# Reshaping an antibody interface on a peptidase A2 domain

The surface this antibody Fv covers is a patch of strands, flanked by a helix and several loops, on a peptidase A2 domain-containing protein from the Parcubacteria group. It offers hydrophobic side chains, scattered charges and exposed backbone.

Target sequence: MKFEYTSVFGTNAKGRLIKRPLVELELIGKRKNLKALGLLDSGADTTMMNLEYAKALDISLDTEKQKEYIGIGGARIPCFLSLITLKVKHFEKPITTAVAFIDSPSVDILLGQEDFFERFRVKFEKDHDVFELSPSPKVRD

Starting antibody: VH: EVQLVESGGGLVQPGGSLRLSCAASGFIVISYDTSWVRQAPGKGLEWVATIIGLGGSTYYLDSVKGRFTISRDSSKNTLYLQMNSLRAEDTAVYYCAPEFENFLLYWGQGTLVTVSS VL: DIQMTQSPSSLSASVGDRVTITCKASQNIKNALAWYQQKPGKAPKTLIYLAYRLETGVPSRFSGSGSGTDFTLTISSLQPEDFATYFCLQGYRPPSTFGQGTKVEIK

Co-folded model of the target and the binder:
Amino acid sequence: MKFEYTSVFGTNAKGRLIKRPLVELELIGKRKNLKALGLLDSGADTTMMNLEYAKALDISLDTEKQKEYIGIGGARIPCFLSLITLKVKHFEKPITTAVAFIDSPSVDILLGQEDFFERFRVKFEKDHDVFELSPSPKVRD
Amino acid sequence: EVQLVESGGGLVQPGGSLRLSCAASGFIVISYDTSWVRQAPGKGLEWVATIIGLGGSTYYLDSVKGRFTISRDSSKNTLYLQMNSLRAEDTAVYYCAPEFENFLLYWGQGTLVTVSS
Amino acid sequence: DIQMTQSPSSLSASVGDRVTITCKASQNIKNALAWYQQKPGKAPKTLIYLAYRLETGVPSRFSGSGSGTDFTLTISSLQPEDFATYFCLQGYRPPSTFGQGTKVEIK
Repeated sequence: MKFEYTSVFGTNAKGRLIKRPLVELELIGKRKNLKALGLLDSGADTTMMNLEYAKALDISLDTEKQKEYIGIGGARIPCFLSLITLKVKHFEKPITTAVAFIDSPSVDILLGQEDFFERFRVKFEKDHDVFELSPSPKVRD
Repeated sequence: EVQLVESGGGLVQPGGSLRLSCAASGFIVISYDTSWVRQAPGKGLEWVATIIGLGGSTYYLDSVKGRFTISRDSSKNTLYLQMNSLRAEDTAVYYCAPEFENFLLYWGQGTLVTVSS
Repeated sequence: DIQMTQSPSSLSASVGDRVTITCKASQNIKNALAWYQQKPGKAPKTLIYLAYRLETGVPSRFSGSGSGTDFTLTISSLQPEDFATYFCLQGYRPPSTFGQGTKVEIK
């Protein structure tokens, strides 16, 4: 399944248009499902979400299970490990994934290697401003 | 389903202020770049302002910079447009529209702002 | 910013006519163009995105074509409910910018 890269406000250092591989997700909440955008990040081990997404989904976070994430530059950032169920646009099967909810203004939704990249083959065709998702042949339900 | 409900429009004198609200449902407002777009009576559509999803950088049409402020409240899933120093040329129906797949695919019904002596 | 120029600004046509509306971008926008229909007092409704992809629920008499800088919306057989204003939008580079609109009147 092919998706368009998303154009972002601003320009890169060369004054050129910035495009990112964002995919639309349906986050499965207690009362309603909510649409959100996730960045495909093959460099992330675990899927990460801003803490605001836990609030939006009414997910209770256990303060006794608070951990620290070591960010770029060695910063210690509070995070809360949880589970979330999501559907990727155009794919009917939900995915339940481990998620780190992170209190950082630089984190939105980063789709990581654990759970997400285990379930999808991803082909980036940046020269055509598209990327392709297909289910992995090794997917267990 | 995605729904947007604009409110807060009305009649105001030049130099006055209004705050528009856009209540969003079906999507998480901090995940999407969301814009205010206006349409003067009998005229075309004009982009006014955008707030970037997470991080909240803001961008404005030159003629409204310094007078209008776009903001949001993530706990209420609501977008705002604070309009100060209003001018007759700001008279329009104001829509909020999130950006899906590089386009403004969903629109509310709009709220009318009339700036008149 | 990318300027979008529509033509004509208005037209009158009869039911059953083929109607063509054009949109020209000031620079190459690839296929990043959408077409909207707006009826009086109503919000815009998406007809076509990515130059040629029909939105769900839009009648097949609507079609889009073009790439680069020149784009066309075609209504193959005009119906009474197609009385509206039509406009294009580029989705290539923020901010999104609009054509000035084309008013279609039924004779």

Structures and outcomes are computed, not measured: each mutation's effect is inferred from how a model rates the predicted interface.

Numbering is sequential along each chain. Antibody residues carry VH or VL, and all others belong to the target. At the start, CDR-H1 lies along target residues L34 to L37, while both chains surround F9. Each trial mutates the reference, the best design so far, and is compared with it.

## 1. VH G55R

VH G55, in CDR-H2, only grazes the target's P105. With arginine here, the interface is plausibly more stable, and this design becomes the reference. The long, positive side chain finds no consistent partner, so the contacts leave the gain unexplained.

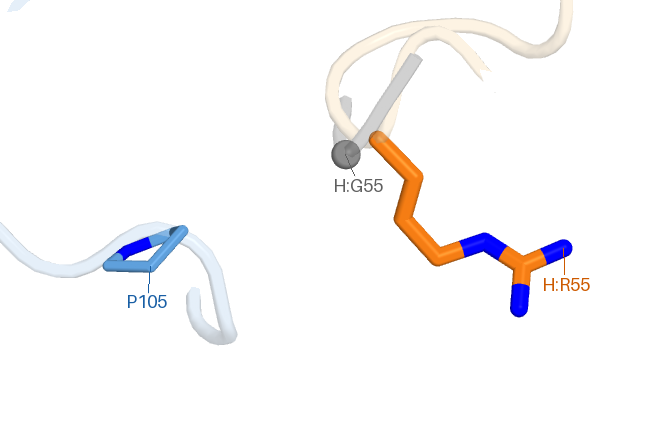
VH G55R near target P105, with the old residue in gray, the new one in orange and the target in blue. Throughout, dashed lines are the polar contacts of just the one model drawn; the text follows the consensus of the predictions, so the two can differ.

## 2. VH F100Y and VH N102L

In CDR-H3, VH F100 rests against E24, while VH N102 touches T6 and hydrogen bonds to the S7 backbone. The pair is predicted to be detrimental to binding and is dropped.

The antibody shifts, bringing the tyrosine onto T6 and L37 and the leucine onto S7, V8, F9 and L17. Leucine's side chain cannot hydrogen bond, and the salt bridge from VL K30 to D129 also goes. These losses may outweigh the new packing.

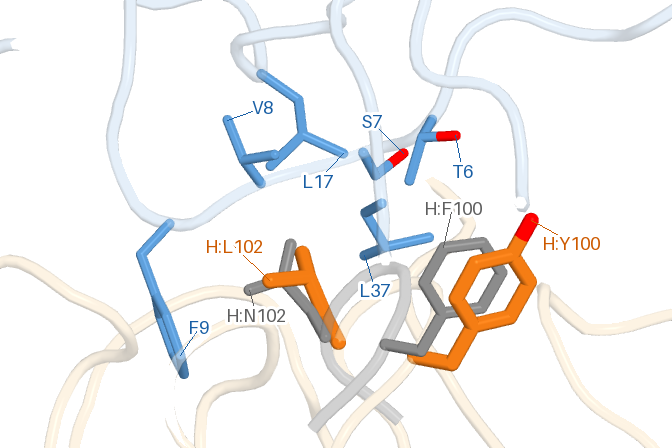
VH F100Y and VH N102L with target T6 to F9, L17 and L37, the old binder overlaid on the new pose.

## 3. VL Y92F

VL Y92, in CDR-L3, leans on L17 and bonds to S7 through its own backbone. The prediction for removing its hydroxyl is a probable wash, so the reference stands. Phenylalanine keeps both interactions, suggesting that neither needs the hydroxyl.

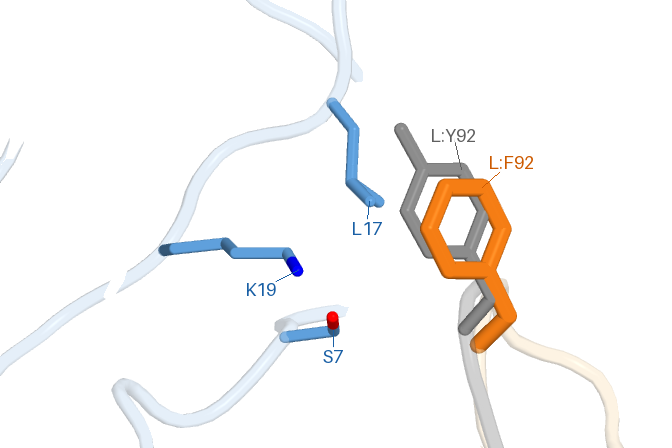
VL Y92F with target S7, L17 and K19.

## 4. VH S31W and VH L54H

VH S31, in CDR-H1, sits against A36 and Y53, hydrogen bonding to Y53 and the L37 backbone. VH L54, in CDR-H2, touches N50 and D108. After both mutations the interface is plausibly far less stable, and neither is kept.

The antibody cannot be placed reliably, so its new contacts are unknown. Tryptophan may be too bulky for the serine's niche, though the histidine could share the blame.

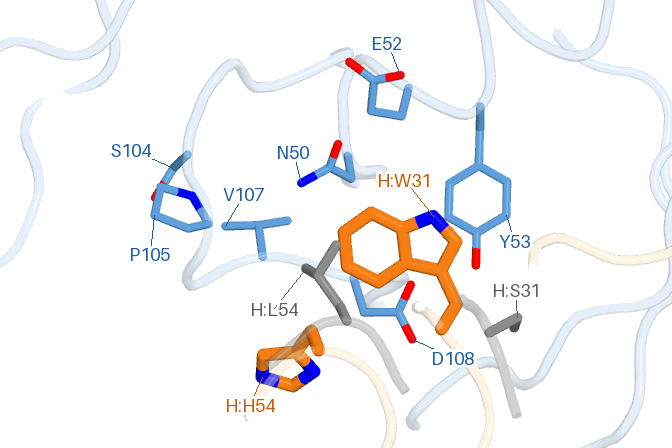
VH S31W and VH L54H with target residues including N50, Y53 and D108.

## 5. VH G26F and VH Y32D

In CDR-H1, VH G26 bonds backbone to backbone with K35, while VH Y32 lies over K35 to L37 and hydrogen bonds to E24. These mutations are predicted to be severely detrimental and are discarded.

No trustworthy binding arrangement emerges. Aspartate would give up aromatic packing and bring negative charge near E24, and replacing glycine may strain the loop.

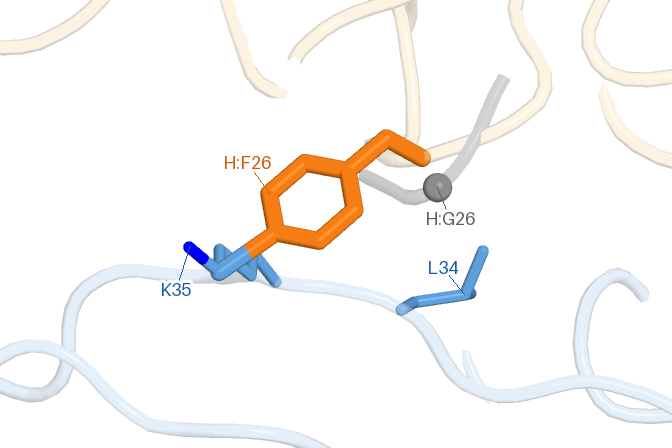
VH G26F with target L34 and K35.

## 6. VH L54F and VL P94L

VH L54 contacts N50 and D108, and VL P94, in CDR-L3, lies against S7, V8 and F9. The computed verdict is a probable improvement, and both mutations join VH G55R in the reference.

The pose shifts. Phenylalanine extends the packing to P105 and V107, while leucine retains F9 and bonds backbone to backbone with K14. VH R55 now hydrogen bonds to the backbone of F9 and G10, although VH W47 and VH T50 leave F9. The larger ring, the freer backbone or both could account for the gain.

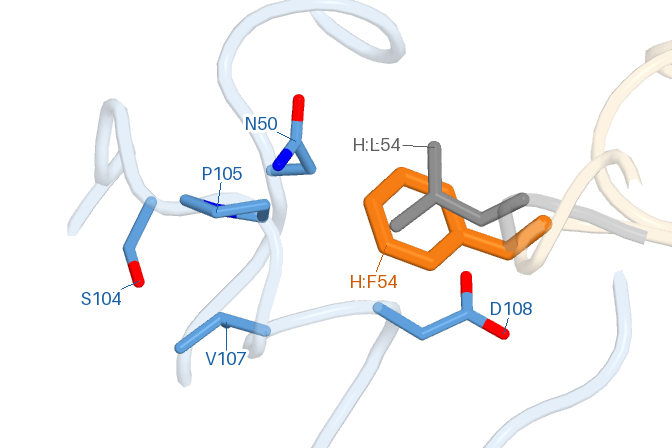
VH L54F with target N50, S104, P105, V107 and D108.

## 7. VL L94P

This mutation restores proline where VL L94 touches F9 and bonds to K14. The resulting interface is plausibly much less stable, so leucine stays.

Proline returns to S7, V8 and F9. The K14 bond disappears, as do the links from VH R55 to G10 and from VH E99 to R16. Proline restricts the backbone and lacks an amide hydrogen, which probably hinders pairing with this target loop. The reversal isolates VL L94 as important to the reference.

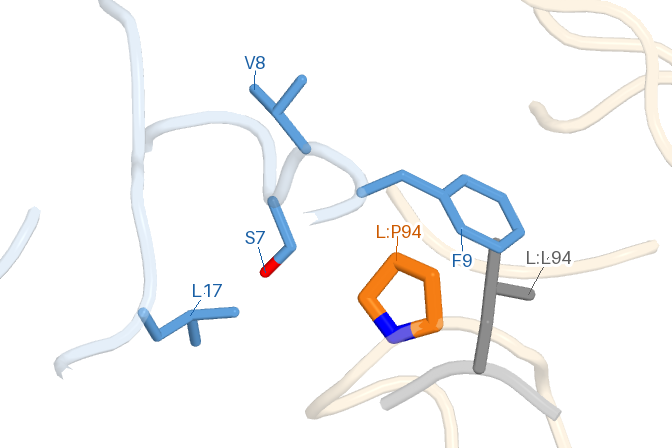
VL L94P with target S7, V8, F9 and L17, the old binder overlaid on the new pose.

## 8. VH N102Q and VL G91P

VH N102 bonds to the S7 backbone and contacts R16, which VL G91 in CDR-L3 just brushes. Together the mutations are predicted to be neutral for binding and are not adopted.

Glutamine touches S7 and R16 without the hydrogen bond, while the proline's backbone gains one to R16. Loss and gain may cancel.

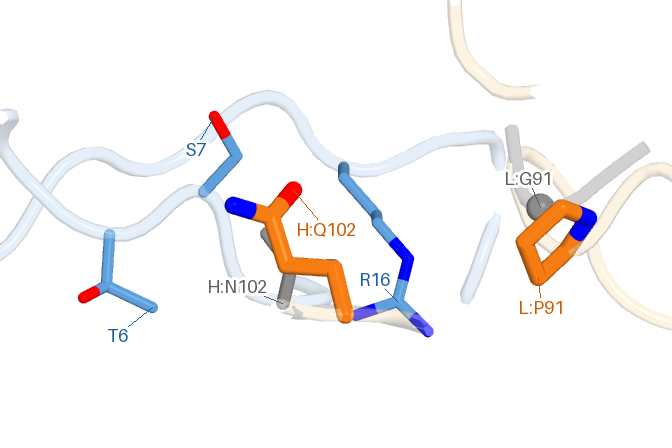
VH N102Q and VL G91P with target T6, S7 and R16.

## 9. VH E101N

VH E101, in CDR-H3, forms a salt bridge with K89. Substituting asparagine is modelled as a probable impairment, so glutamate remains.

The shorter, uncharged side chain has no lasting contact, and hydrogen bonds from VH Y32 to E24 and from VH R55 to F9 also vanish. Losing the charge pair is the likeliest cause.

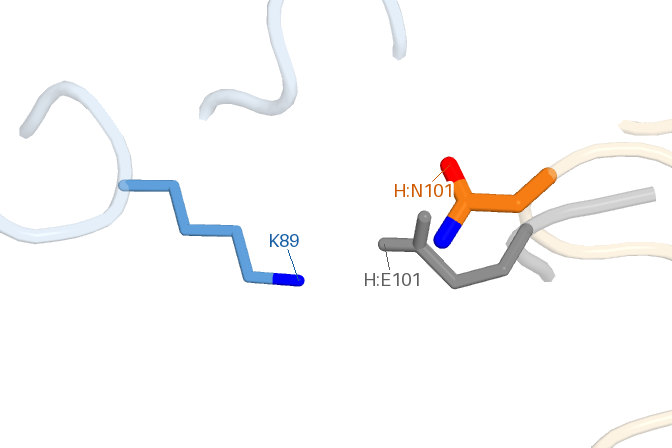
VH E101N with target K89.

## 10. VL N31D

VL N31, in CDR-L1, has no regular contact with the target. With aspartate, the interface is plausibly as stable as before, and the reference is unchanged.

The new charge also finds no partner, which may explain the tolerance. VH Y59 parts from A13 and VL R93 from K14 at little apparent cost.

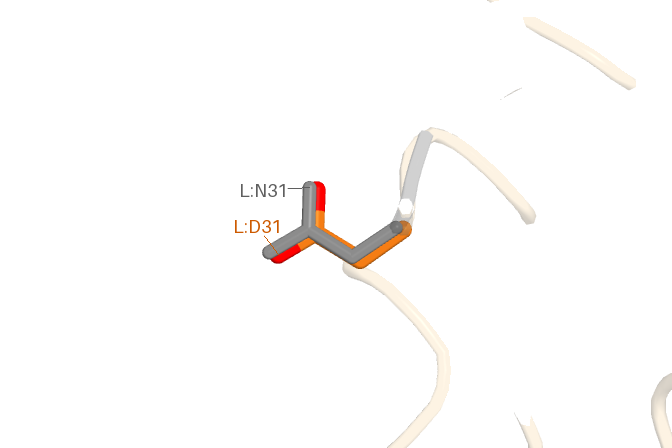
VL N31D, with no target residue close enough to draw.

## 11. VH E101N and VL L94P

VH E101 pairs with K89, and VL L94 engages F9 and K14. Mutating both is predicted to be detrimental, and the reference holds.

In a shifted pose, asparagine hydrogen bonds to T6 and proline lies along S7 to F9. VH R55 loses its bonds to the target backbone and approaches the similarly charged R20. The setback is milder than with VL L94P alone, perhaps because the new pose offers some compensation. Effects need not add.

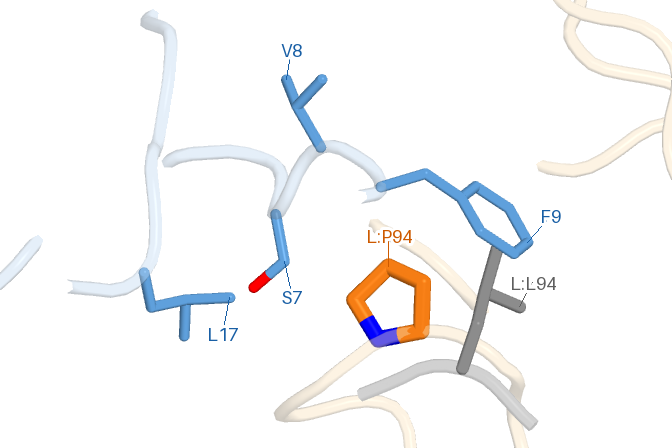
VL L94P with target S7, V8, F9 and L17, the old binder superimposed on the new pose.

## 12. VH F54I and VL L94P

VH F54 covers N50, P105, V107 and D108, while VL L94 holds F9 and K14. The prediction is a probable impairment, and a large one, so neither mutation is retained.

As the antibody shifts, isoleucine meets N50, E52 and D108 but misses P105 and V107. Proline again lacks the K14 bond. Since that mutation alone causes a large drop, the isoleucine's share is unclear.

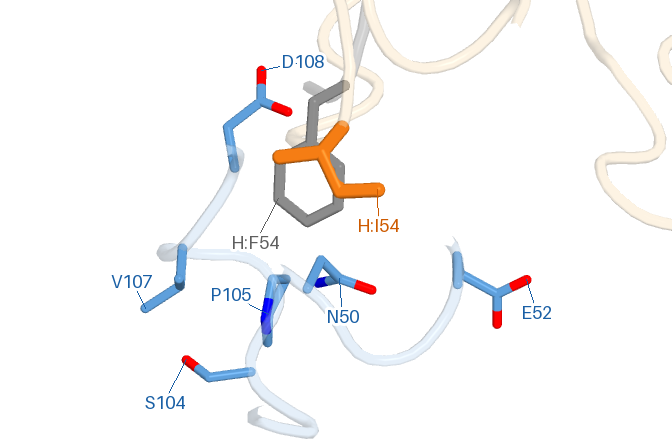
VH F54I with target residues including N50, E52, P105, V107 and D108.

## 13. VL R53K and VL R93T

VL R53, in CDR-L2, makes a salt bridge with E4, and VL R93, in CDR-L3, rests on K14. The mutated interface is plausibly just as stable, so the reference keeps both arginines.

Lysine preserves the salt bridge, and threonine touches neighbouring G15. Either positive side chain seems to suit E4.

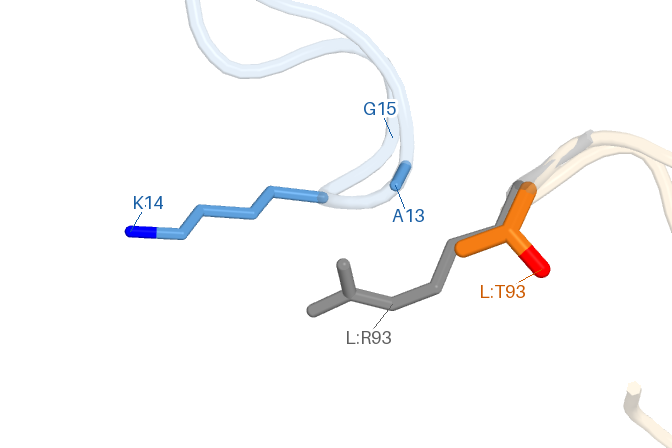
VL R93T with target A13, K14 and G15.

## 14. VH F100Y and VL K30N

In this reference VH F100 lies against K35, and VL K30, in CDR-L1, has no settled partner. The pair is predicted to be strongly detrimental to binding and is rejected.

Tyrosine contacts E24 and L37 instead, VH N102 loses R16, and VL N30 stays unengaged. The added hydroxyl may be costly to bury, which would also fit trial 2, but neither trial isolates it.

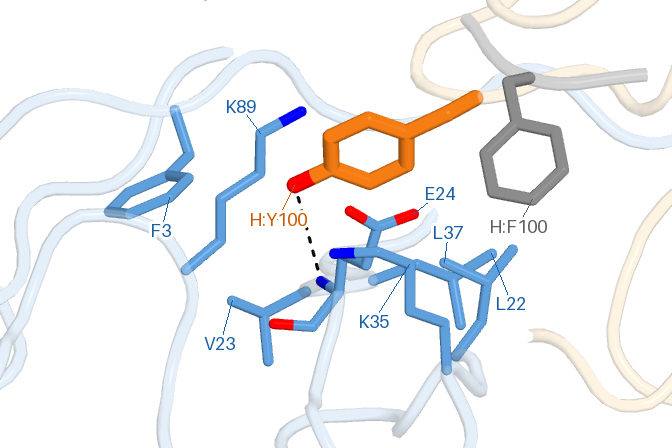
VH F100Y with target residues including E24, K35 and L37.

## 15. VH G26E and VH F54E

VH G26 bonds to the K35 backbone, and VH F54 spans N50, P105, V107 and D108. Glutamate at both sites is computed to be a probable major impairment, and the reference is retained.

The modelled placement is too uncertain to read contacts from. Repulsion from D108, lost ring packing and the loss of a flexible glycine are all possible causes.

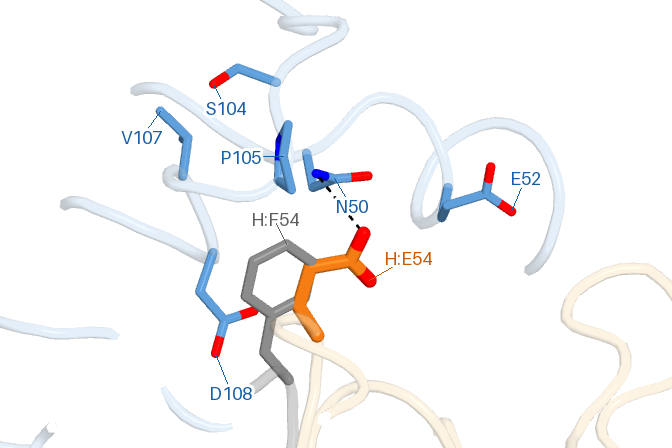
VH F54E with target residues including E52, P105, V107 and D108.

## What this target wants from a binder

The best design is that of trial 6, carrying VH G55R, VH L54F and VL P94L. Its interface is modelled with confidence and predicted to be far better than the starting one.

Final antibody: VH: EVQLVESGGGLVQPGGSLRLSCAASGFIVISYDTSWVRQAPGKGLEWVATIIGFRGSTYYLDSVKGRFTISRDSSKNTLYLQMNSLRAEDTAVYYCAPEFENFLLYWGQGTLVTVSS VL: DIQMTQSPSSLSASVGDRVTITCKASQNIKNALAWYQQKPGKAPKTLIYLAYRLETGVPSRFSGSGSGTDFTLTISSLQPEDFATYFCLQGYRLPSTFGQGTKVEIK

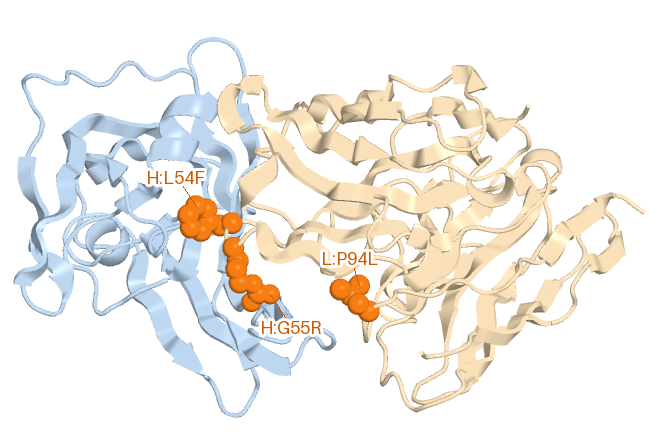
The final complex, with the target pale blue, the antibody pale orange and the mutated side chains as orange spheres.

The predictions favor keeping CDR-H1 along the target's L34 to L37 strand. Glycine at VH 26 and hydrophobic VH I28 bond to the K35 backbone, small, polar VH S31 bonds to L37, and aromatic VH Y32 reaches E24.

At the target loop following F9, they favor leucine over proline at VL 94, apparently for its backbone bond to K14, and arginine at VH 55, which ends up bonding to the backbone of F9 and G10. Phenylalanine at VH 54 fits against P105 and V107, although its separate benefit is unproven. Complementary charges complete the interface: an acid at VH 101 for K89, VH D33 and VH E99 for R16, and a base at VL 53 for E4.

The clearest changes to avoid are proline at VL 94 and loss of the charge at VH 101. On the weaker evidence of paired mutations, the predictions also disfavor replacing VH G26, adding bulk at VH 31, placing acids at VH 32 or VH 54, and using tyrosine at VH 100.